Editing a minibinder against an NADPH-dependent FMN reductase

Our target was an NADPH-dependent FMN reductase from Rhodobacterales, with this sequence: MLTLQIILGSIRQGRGGVSVARWFEEAARQDGRFNVEFVDLLELNLPMMDEPNHPRLAQYTHEHTRRFSELISRGDAYVFVSSEYNFGIPGALKNALDYLALEWAGKPMSVFSYGGISGAIRAAEDLRRTAVALNMVPLNHNIVAPLYTQQCDDEGRFSPNPVQADAAQDVLNALSEWGEMLRNRRQARH

The starting design was a minibinder of 64 residues: MDEDDLEDDYDEGPIRIDRLFERAGDDAERKARVLRRFSHNPMLAQVVRVLAANDPEVARLLAE

Structure prediction before any mutation:
Amino acid sequence: MLTLQIILGSIRQGRGGVSVARWFEEAARQDGRFNVEFVDLLELNLPMMDEPNHPRLAQYTHEHTRRFSELISRGDAYVFVSSEYNFGIPGALKNALDYLALEWAGKPMSVFSYGGISGAIRAAEDLRRTAVALNMVPLNHNIVAPLYTQQCDDEGRFSPNPVQADAAQDVLNALSEWGEMLRNRRQARH
Amino acid sequence: MDEDDLEDDYDEGPIRIDRLFERAGDDAERKARVLRRFSHNPMLAQVVRVLAANDPEVARLLAE
């Protein structure tokens, strides 16, 4: 069974992305094809990147880096839940991406972007470019939640519309297909 | 067509579509015109579809 990691990329107080991320987490668990792991960068509490060696060498000196490496290594596929600050991804998400290299490589990823009217699509495109640099395979199946607070109830729970529900299903289908192919490719390296 | 829909602001930044959409208020025909204007932008296509799905009258008008 493939492991899908849903990575919540914002750590600021009052972060709204928890609502969309938890909705997608439930959709992925109900789908049943994945071992789903919710990765909350706030809980991980990574310091600003502090490794002396280039990540491509995988020569980590800090226990927090080794724990993060083990966590990301378990993933076969990723969905990054991202907002947009100044046309880019949140600093905490960029920091997490910058920590590792080999752990990301050869794995598919999709983006669930959320925010105002644009739904953070510029940040999503920036993130896809970073994923290419890390040898991930960015899929052309993503979810967007523009004006997402209008889809939240008084308790902060997000409810998708049919377009978003269909997009989530398309993402899960693509991550299942590509995740399996790419995992087989990684395992066949002998 | 309202002149606000034709405003071209070089320094407007990322909020152009939401400003036009907010100015439309509850007017479904104005909302539909704004979304149709941006529906040809490949980067915004999914955004337009999601926004329309949140307003059935706008979705109907876009299908015309």
């Amino acid at each position: 069974m493939l492991t899908l990691q849903i990575i919540l990329g914002s750590i600021r107080q009052g972060r709204g992305g928890v609502s969309v991320a938890r909705w997608f987490e439930e959709a992925a668990r109900q789908d049943g094809r994945f071992n789903v792991e919710f990765v909350d960068l706030l809980e991980l509490n990574l310091p600003m990147m502090d490794e002396p060696n280039h990540p491509r060498l995988a020569q980590y000196t800090h226990e927090h880096t080794r724990r993060f490496s083990e966590l990301i290594s378990r993933g076969d596929a990723y969905v990054f839940v991202s907002s947009e600050y100044n046309f880019g991804i949140p600093g905490a998400l960029k920091n997490a991406l910058d920590y590792l290299a080999l752990e990301w490589a050869g794995k598919p990823m999709s983006v669930f972007s959320y925010g105002g009217i644009s739904g953070a699509i510029r940040a999503a495109e920036d993130l896809r470019r970073t994923a290419v640099a890390l040898n991930m395979v960015p899929l052309n199946h993503n979810i967007v939640a523009p004006l997402y607070t209008q889809q939240c109830d008084d308790e902060g729970r997000f409810s998708p519309n049919p377009v978003q529900a269909d997009a989530a299903q398309d993402v899960l289908n693509a991550l299942s297909e590509w995740g399996e192919m790419l995992r087989n490719r990684r395992q066949a390296r002998h | 067509m309202d002149e606000d829909d034709l405003e071209d602001d070089y320094d407007e930044g990322p909020i152009r579509i939401d400003r036009l959409f907010e100015r439309a208020g509850d007017d479904a025909e104005r909302k539909a015109r704004v979304l149709r204007r941006f529906s040809h932008n490949p980067m915004l296509a999914q955004v337009v579809r999601v926004l329309a799905a949140n307003d059935p009258e706008v979705a109907r008008l876009l299908a015309e």

Every structure and every effect of an edit was inferred from computational predictions, and none was measured.

Let's look at the site, remembering that any residue numbered above 64 belongs to the target. The binder's second helix set I17, D18 and F21 against the target's loop residue I117, and P14 against R122. Its fourth helix began with M43 and L44 on I121, while Q46 hydrogen-bonded to the backbone of N142. Then V47, V50 and L51 covered a largely hydrophobic stretch around V144, P146 and L147. At the far end, A53 rested on N161 and V163, and N54 met Q151 and N161. Each new design was made from the best one so far, the incumbent, and compared with it.

The first design combined I17V and V50T, and modeling suggested looser binding than the incumbent's. I17 had touched I117, and V50 had nestled among P146, V163 and Q164. The variant could not be placed reliably. Shortening one hydrophobic side chain and making another polar may both have cost packing.

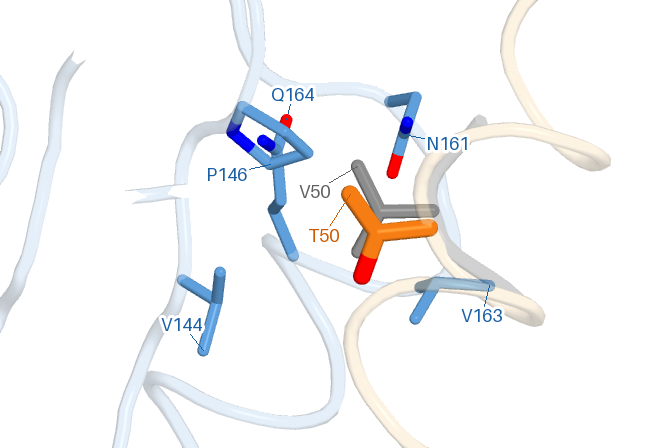
V50T beside target residues P146, V163 and Q164, with the old side chain gray, the new one orange and the target's residues blue. Each close-up shows one of several predicted models, with close polar atoms joined by dashes; the description keeps to bonds found in a majority of the models.

With P14F and Q46Y, predicted binding held about steady. F14 reached beyond R122 to I117, S118 and I121, and Y46 kept the hydrogen bond to N142. The binder shifted, and its D4 gained a salt bridge to the target's R12, but F21 left I117 and V47 traded S118 and V144 for I121. Gains and losses may have canceled, and the incumbent stayed.

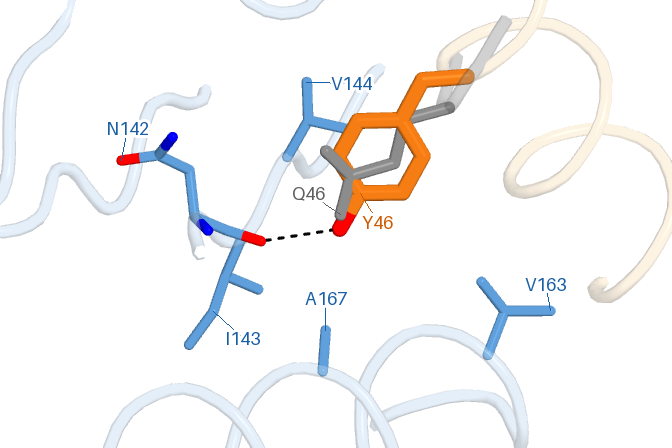
Q46Y beside target residues N142, I143 and V144.

Next the binder was changed by V47R, V50E and A53G, and predicted binding was impaired. The valines had flanked P146, and A53 had touched N161 and V163. No dependable arrangement emerged. Charges are costly to bury on a hydrophobic surface, and glycine tends to loosen a helix, so either could have contributed.

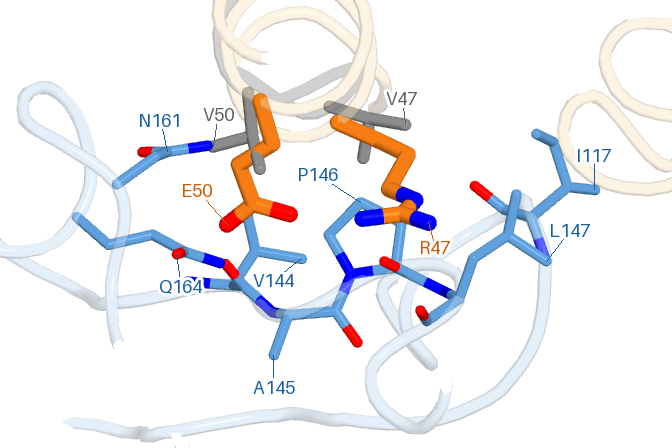
V50E and V47R, laid onto the earlier design's pose, near target residues V144, P146 and Q164.

In the I17H, R49E and A53L variant, the modeled interaction was weakened. I17 had lain on I117, R49 had only grazed V163, and A53 had sat against N161 and V163. The new contacts were uncertain, though a more polar residue at 17 or crowding at 53 seemed plausible causes.

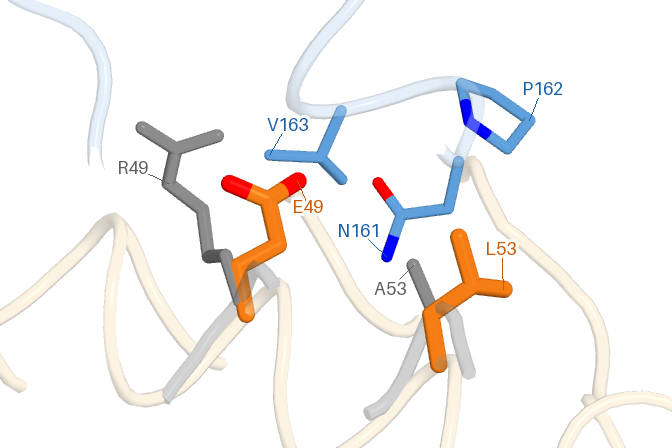
A53L and R49E near target residues N161, P162 and V163.

Carrying D18L, V47R and V50E, the binder was predicted to be weaker than the incumbent. D18 had leaned on I117, but without a trustworthy pose we could not tell what leucine did there. Both designs that charged the two valines had now lost ground, suggesting that the surface around P146 suited uncharged partners.

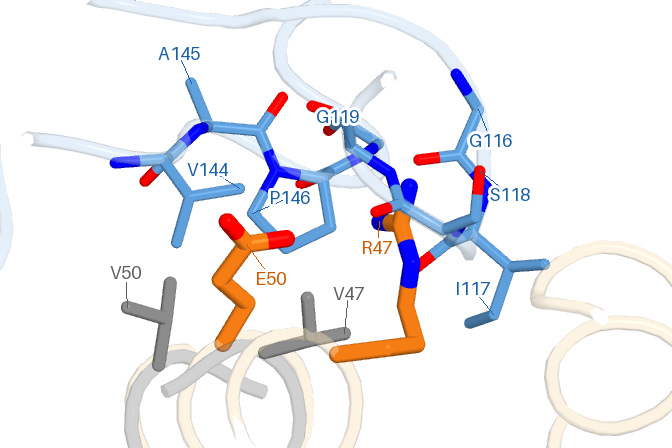
V50E and V47R, laid onto the earlier design's pose, near target residues S118, V144 and P146.

Computed binding after L44F and V47S was about the same. F44 kept I121 and added S118. S47 gave up V144 but stayed against S118 and P146, and hydrogen-bonded to the S118 backbone. These additions may have repaid the lost packing. Neither edit was carried forward.

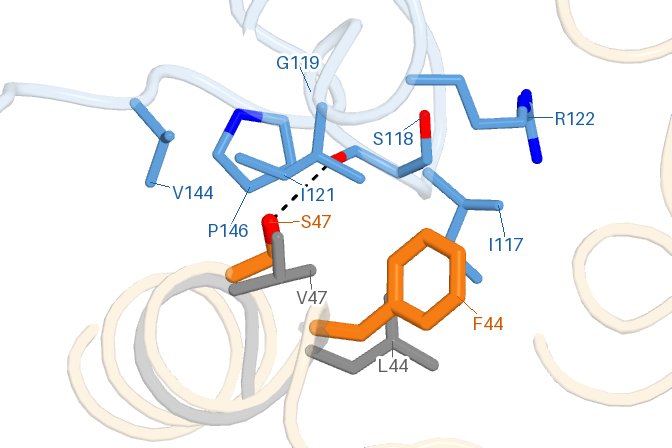
V47S and L44F among target residues S118, I121, V144 and P146.

For I15A with D18E, the modeled complex suggested much tighter binding. D18 had simply rested on I117. In a shifted pose, E18 kept that contact, hydrogen-bonded to S118 and formed a salt bridge with R122, although it approached the like charge of E84, and L51 lost I117. I15 had made no lasting contact, and A15 only brushed R122. Glutamate's extra reach was the likelier explanation, but the edits were not tested apart. This design became the incumbent.

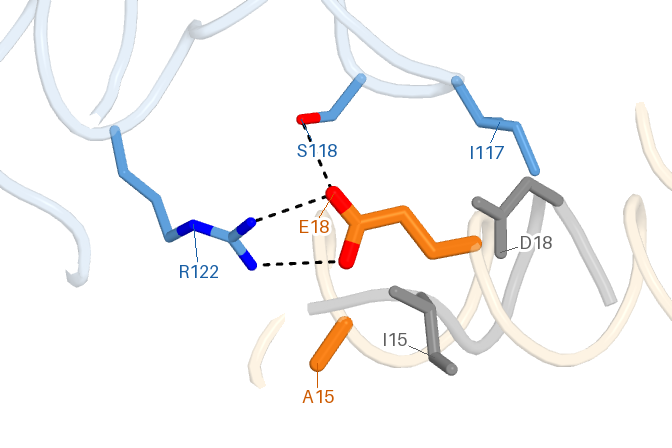
D18E and I15A beside target residues I117, S118 and R122.

With P14D, G25K and Q46E, predicted binding weakened sharply. P14 had lain on I121 and R122. As the binder moved, D14 bonded to S118 and R122 and came near E84, while E18 lost S118. E46 kept V144 but dropped the bond to N142, and position 25 stayed off the interface. Perhaps the acids at 14 and 18 competed, and glutamate at 46 lacked glutamine's hydrogen-bond donor.

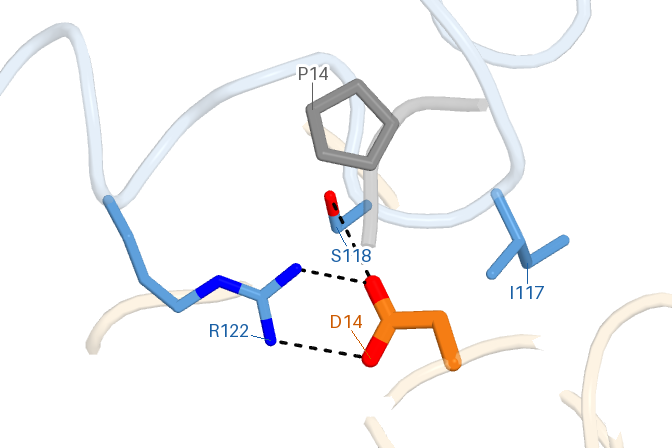
P14D near target residues I117, S118 and R122, with the old binder laid onto the new pose.

The binder was then changed by V50Q and N54P, and a large predicted impairment followed. V50 had fitted against P146, V163 and Q164, and N54 had hydrogen-bonded to Q151 and N161. The model found no convincing placement. Proline lacks asparagine's bonding groups and can disrupt a helix, while glutamine was perhaps too polar for the valine's site.

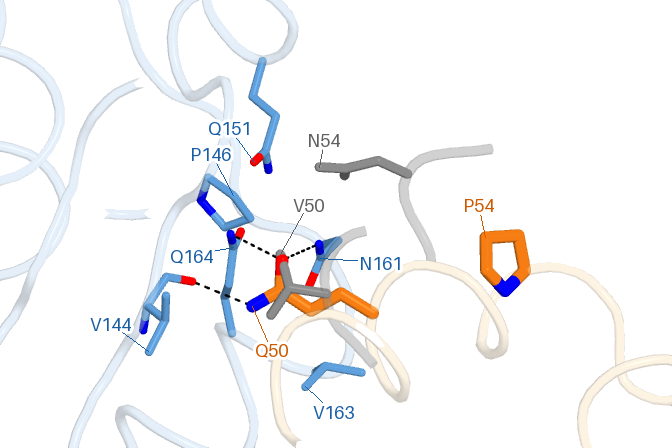
V50Q and N54P among target residues P146, Q151, N161 and Q164.

In the F21Y, L44K and A53G variant, the computed interaction was greatly weakened. F21 had covered I117, L44 had skimmed I121, and A53 had met N161 and V163. The pose was unresolved, but each edit added polarity or removed carbon at a contact, which may have eroded the hydrophobic face.

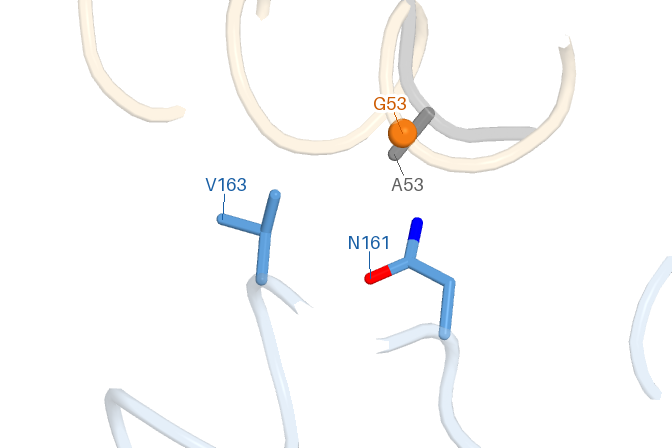
A53G beside target residues N161 and V163.

Carrying P14Y and A53I, the binder was expected to be far weaker than the incumbent. Two compact residues, one against I121 and R122 and the other against N161 and V163, had become bulky. Crowding was a reasonable guess, though there was no reliable structure to confirm it.

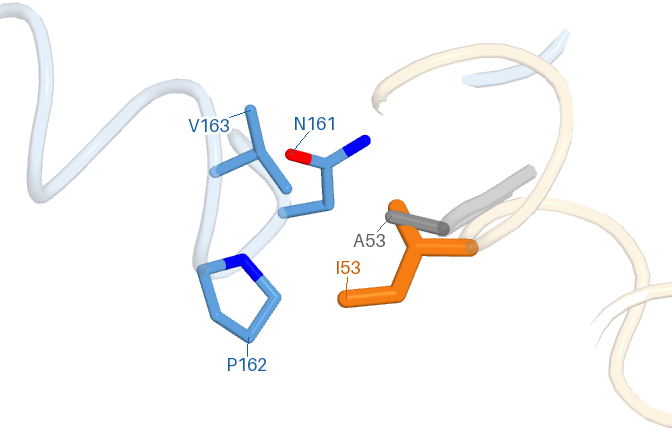
A53I beside target residues N161, P162 and V163.

Predicted binding after L44F and A53L was much weaker. Yet F44 sat more fully on I121, L53 retained N161 and V163, and Q46 gained contact with I143 and a hydrogen bond to the V144 backbone. The contacts did not explain the loss. L44F had appeared earlier in a neutral design, which cast some suspicion on A53L without isolating it.

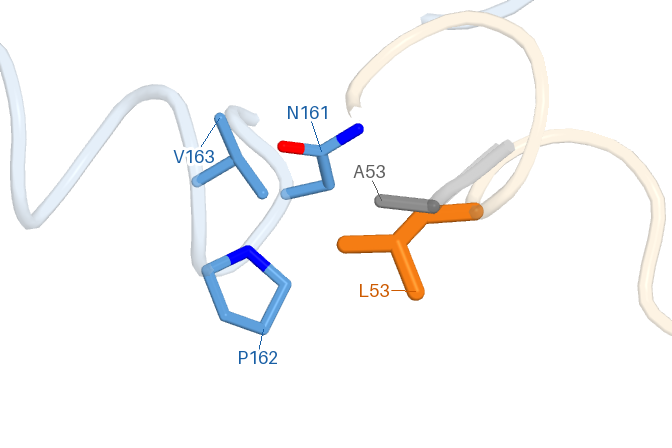
A53L beside target residues N161, P162 and V163.

The modeled complex suggested that E22N with V47T loosened binding. Position 22 only grazed I117, before and after. T47 kept S118 and P146, but exchanged its V144 contact for a hydrogen bond to the S118 backbone. Serine had made the same exchange in a design that held steady, so that trade alone did not account for the result.

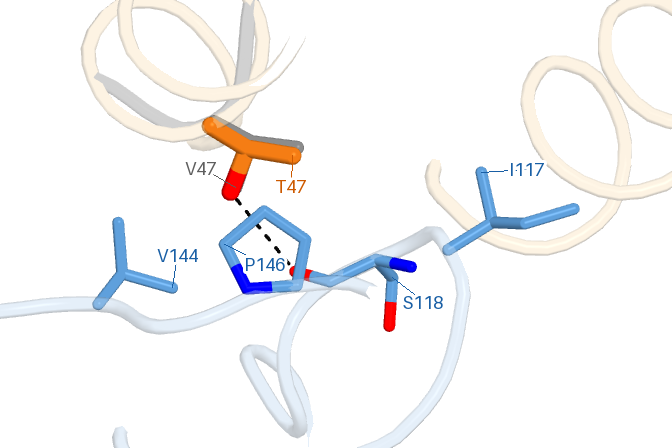
V47T among target residues S118, V144 and P146.

With V50S and N54R, computed binding fell steeply, and the binder's position became uncertain. Serine offered little to replace valine's packing on P146 and V163, and arginine was probably too long to reproduce asparagine's hydrogen bonds to Q151 and N161.

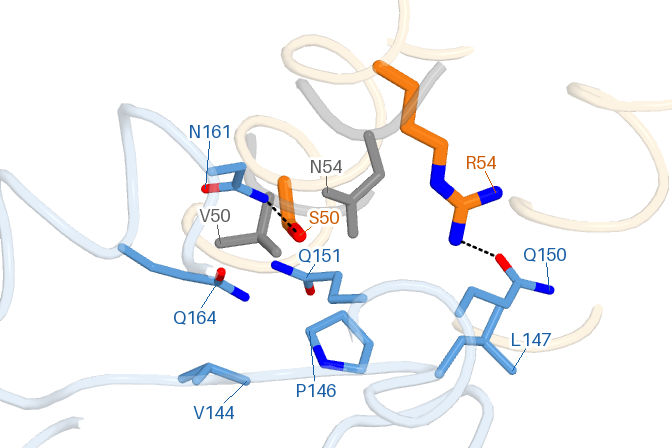
V50S and N54R among target residues P146, Q151, N161 and Q164.

The next edits were P14N and N54T, and what followed was a severe impairment of predicted binding. They altered both ends of the interface, the proline on I121 and R122 and the asparagine bonded to Q151 and N161. No new contacts could be trusted, but threonine may have been too short to reach both partners.

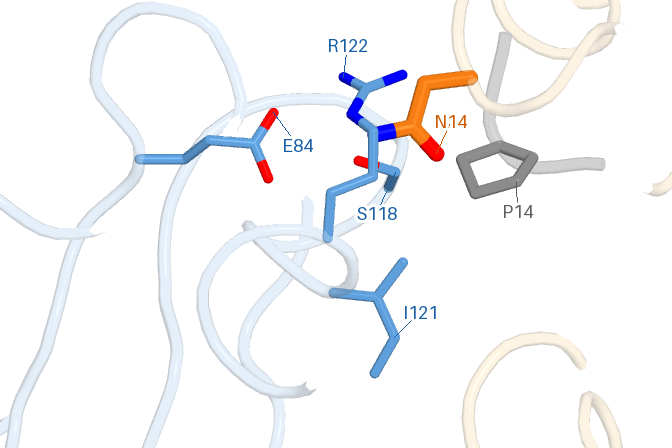
P14N, laid onto the earlier design's pose, near target residues E84, I121 and R122.

In the P14F and E22Q variant, the modeled interaction was much weakened. F14 touched S118 and R122 but lost I121, and Q22 lost a faint contact with I117. The binder shifted, bringing F21 onto L147 and L51 onto I117, while E18 lost its hydrogen bond to S118. P14F had been tolerated in a design with D18, so the ring may have interfered with the arrangement around E18.

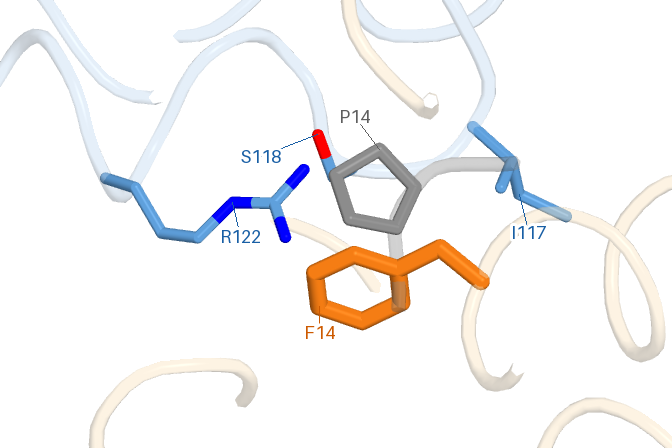
P14F near target residues I117, S118 and R122, with the old binder laid onto the new pose.

Carrying L44G and A53S, the design was predicted to bind far more weakly than the incumbent, and it had no well-defined pose. L44 had made only glancing contact with I121, so glycine might have acted by destabilizing the fourth helix. Serine also added a hydroxyl where alanine's methyl had met N161 and V163.

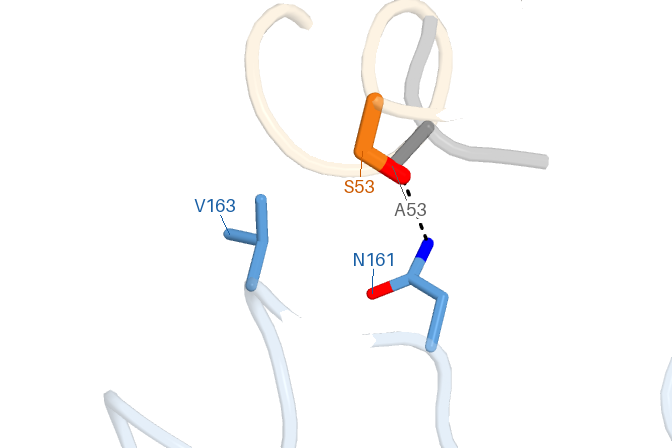
A53S beside target residues N161 and V163.

Predicted binding after E7D, I17F and H40K was stronger. In the incumbent, I17 had scarcely reached I117, whereas F17 settled against it. Binder positions 7 and 40 had no consistent target contact before or after. The larger hydrophobic ring was the visible explanation, though the other edits could have helped indirectly. All three were kept.

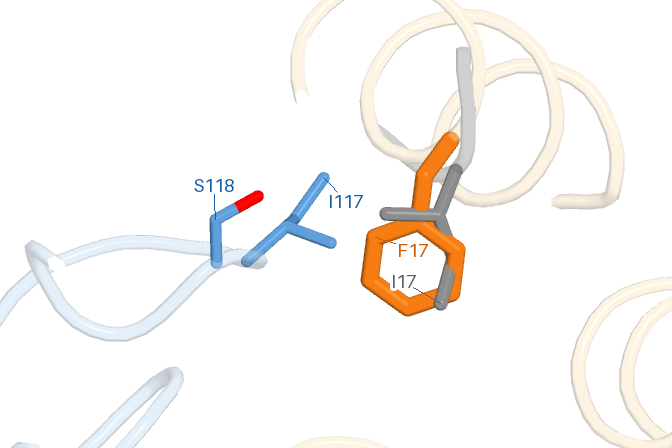
I17F beside target residues I117 and S118.

That design was the best overall, carrying E7D, I15A, I17F, D18E and H40K. Its interface was modeled with confidence, and it was predicted to bind far better than the start.

Here is its sequence: MDEDDLDDDYDEGPARFERLFERAGDDAERKARVLRRFSKNPMLAQVVRVLAANDPEVARLLAE

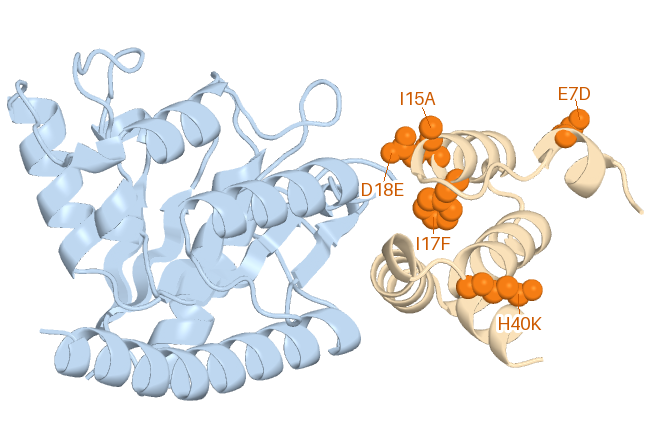
The whole final complex, with the target pale blue, the binder pale orange and side chains that differ from the start as orange spheres.

So what did this target want? Edits always came in groups, so preferences at single positions remained inferences. On the binder's second helix, the predictions favored hydrophobic cover for the target's I117, supplied by F17 and F21, and an acid at 18 long enough to reach S118 and R122. Beside that glutamate they favored keeping the compact P14.

On the fourth helix, they favored M43 against I121, a hydrogen-bond donor at 46 for the N142 backbone, and hydrophobic V47, V50 and L51 around P146. At the end of that helix they favored a small alanine at 53 and an asparagine at 54 bridging Q151 and N161. The things to avoid were charges at 47 and 50, polar substitutes for V50, replacements for A53 or N54, glycine in the fourth helix, and edits that drew E18 away from the target's S118.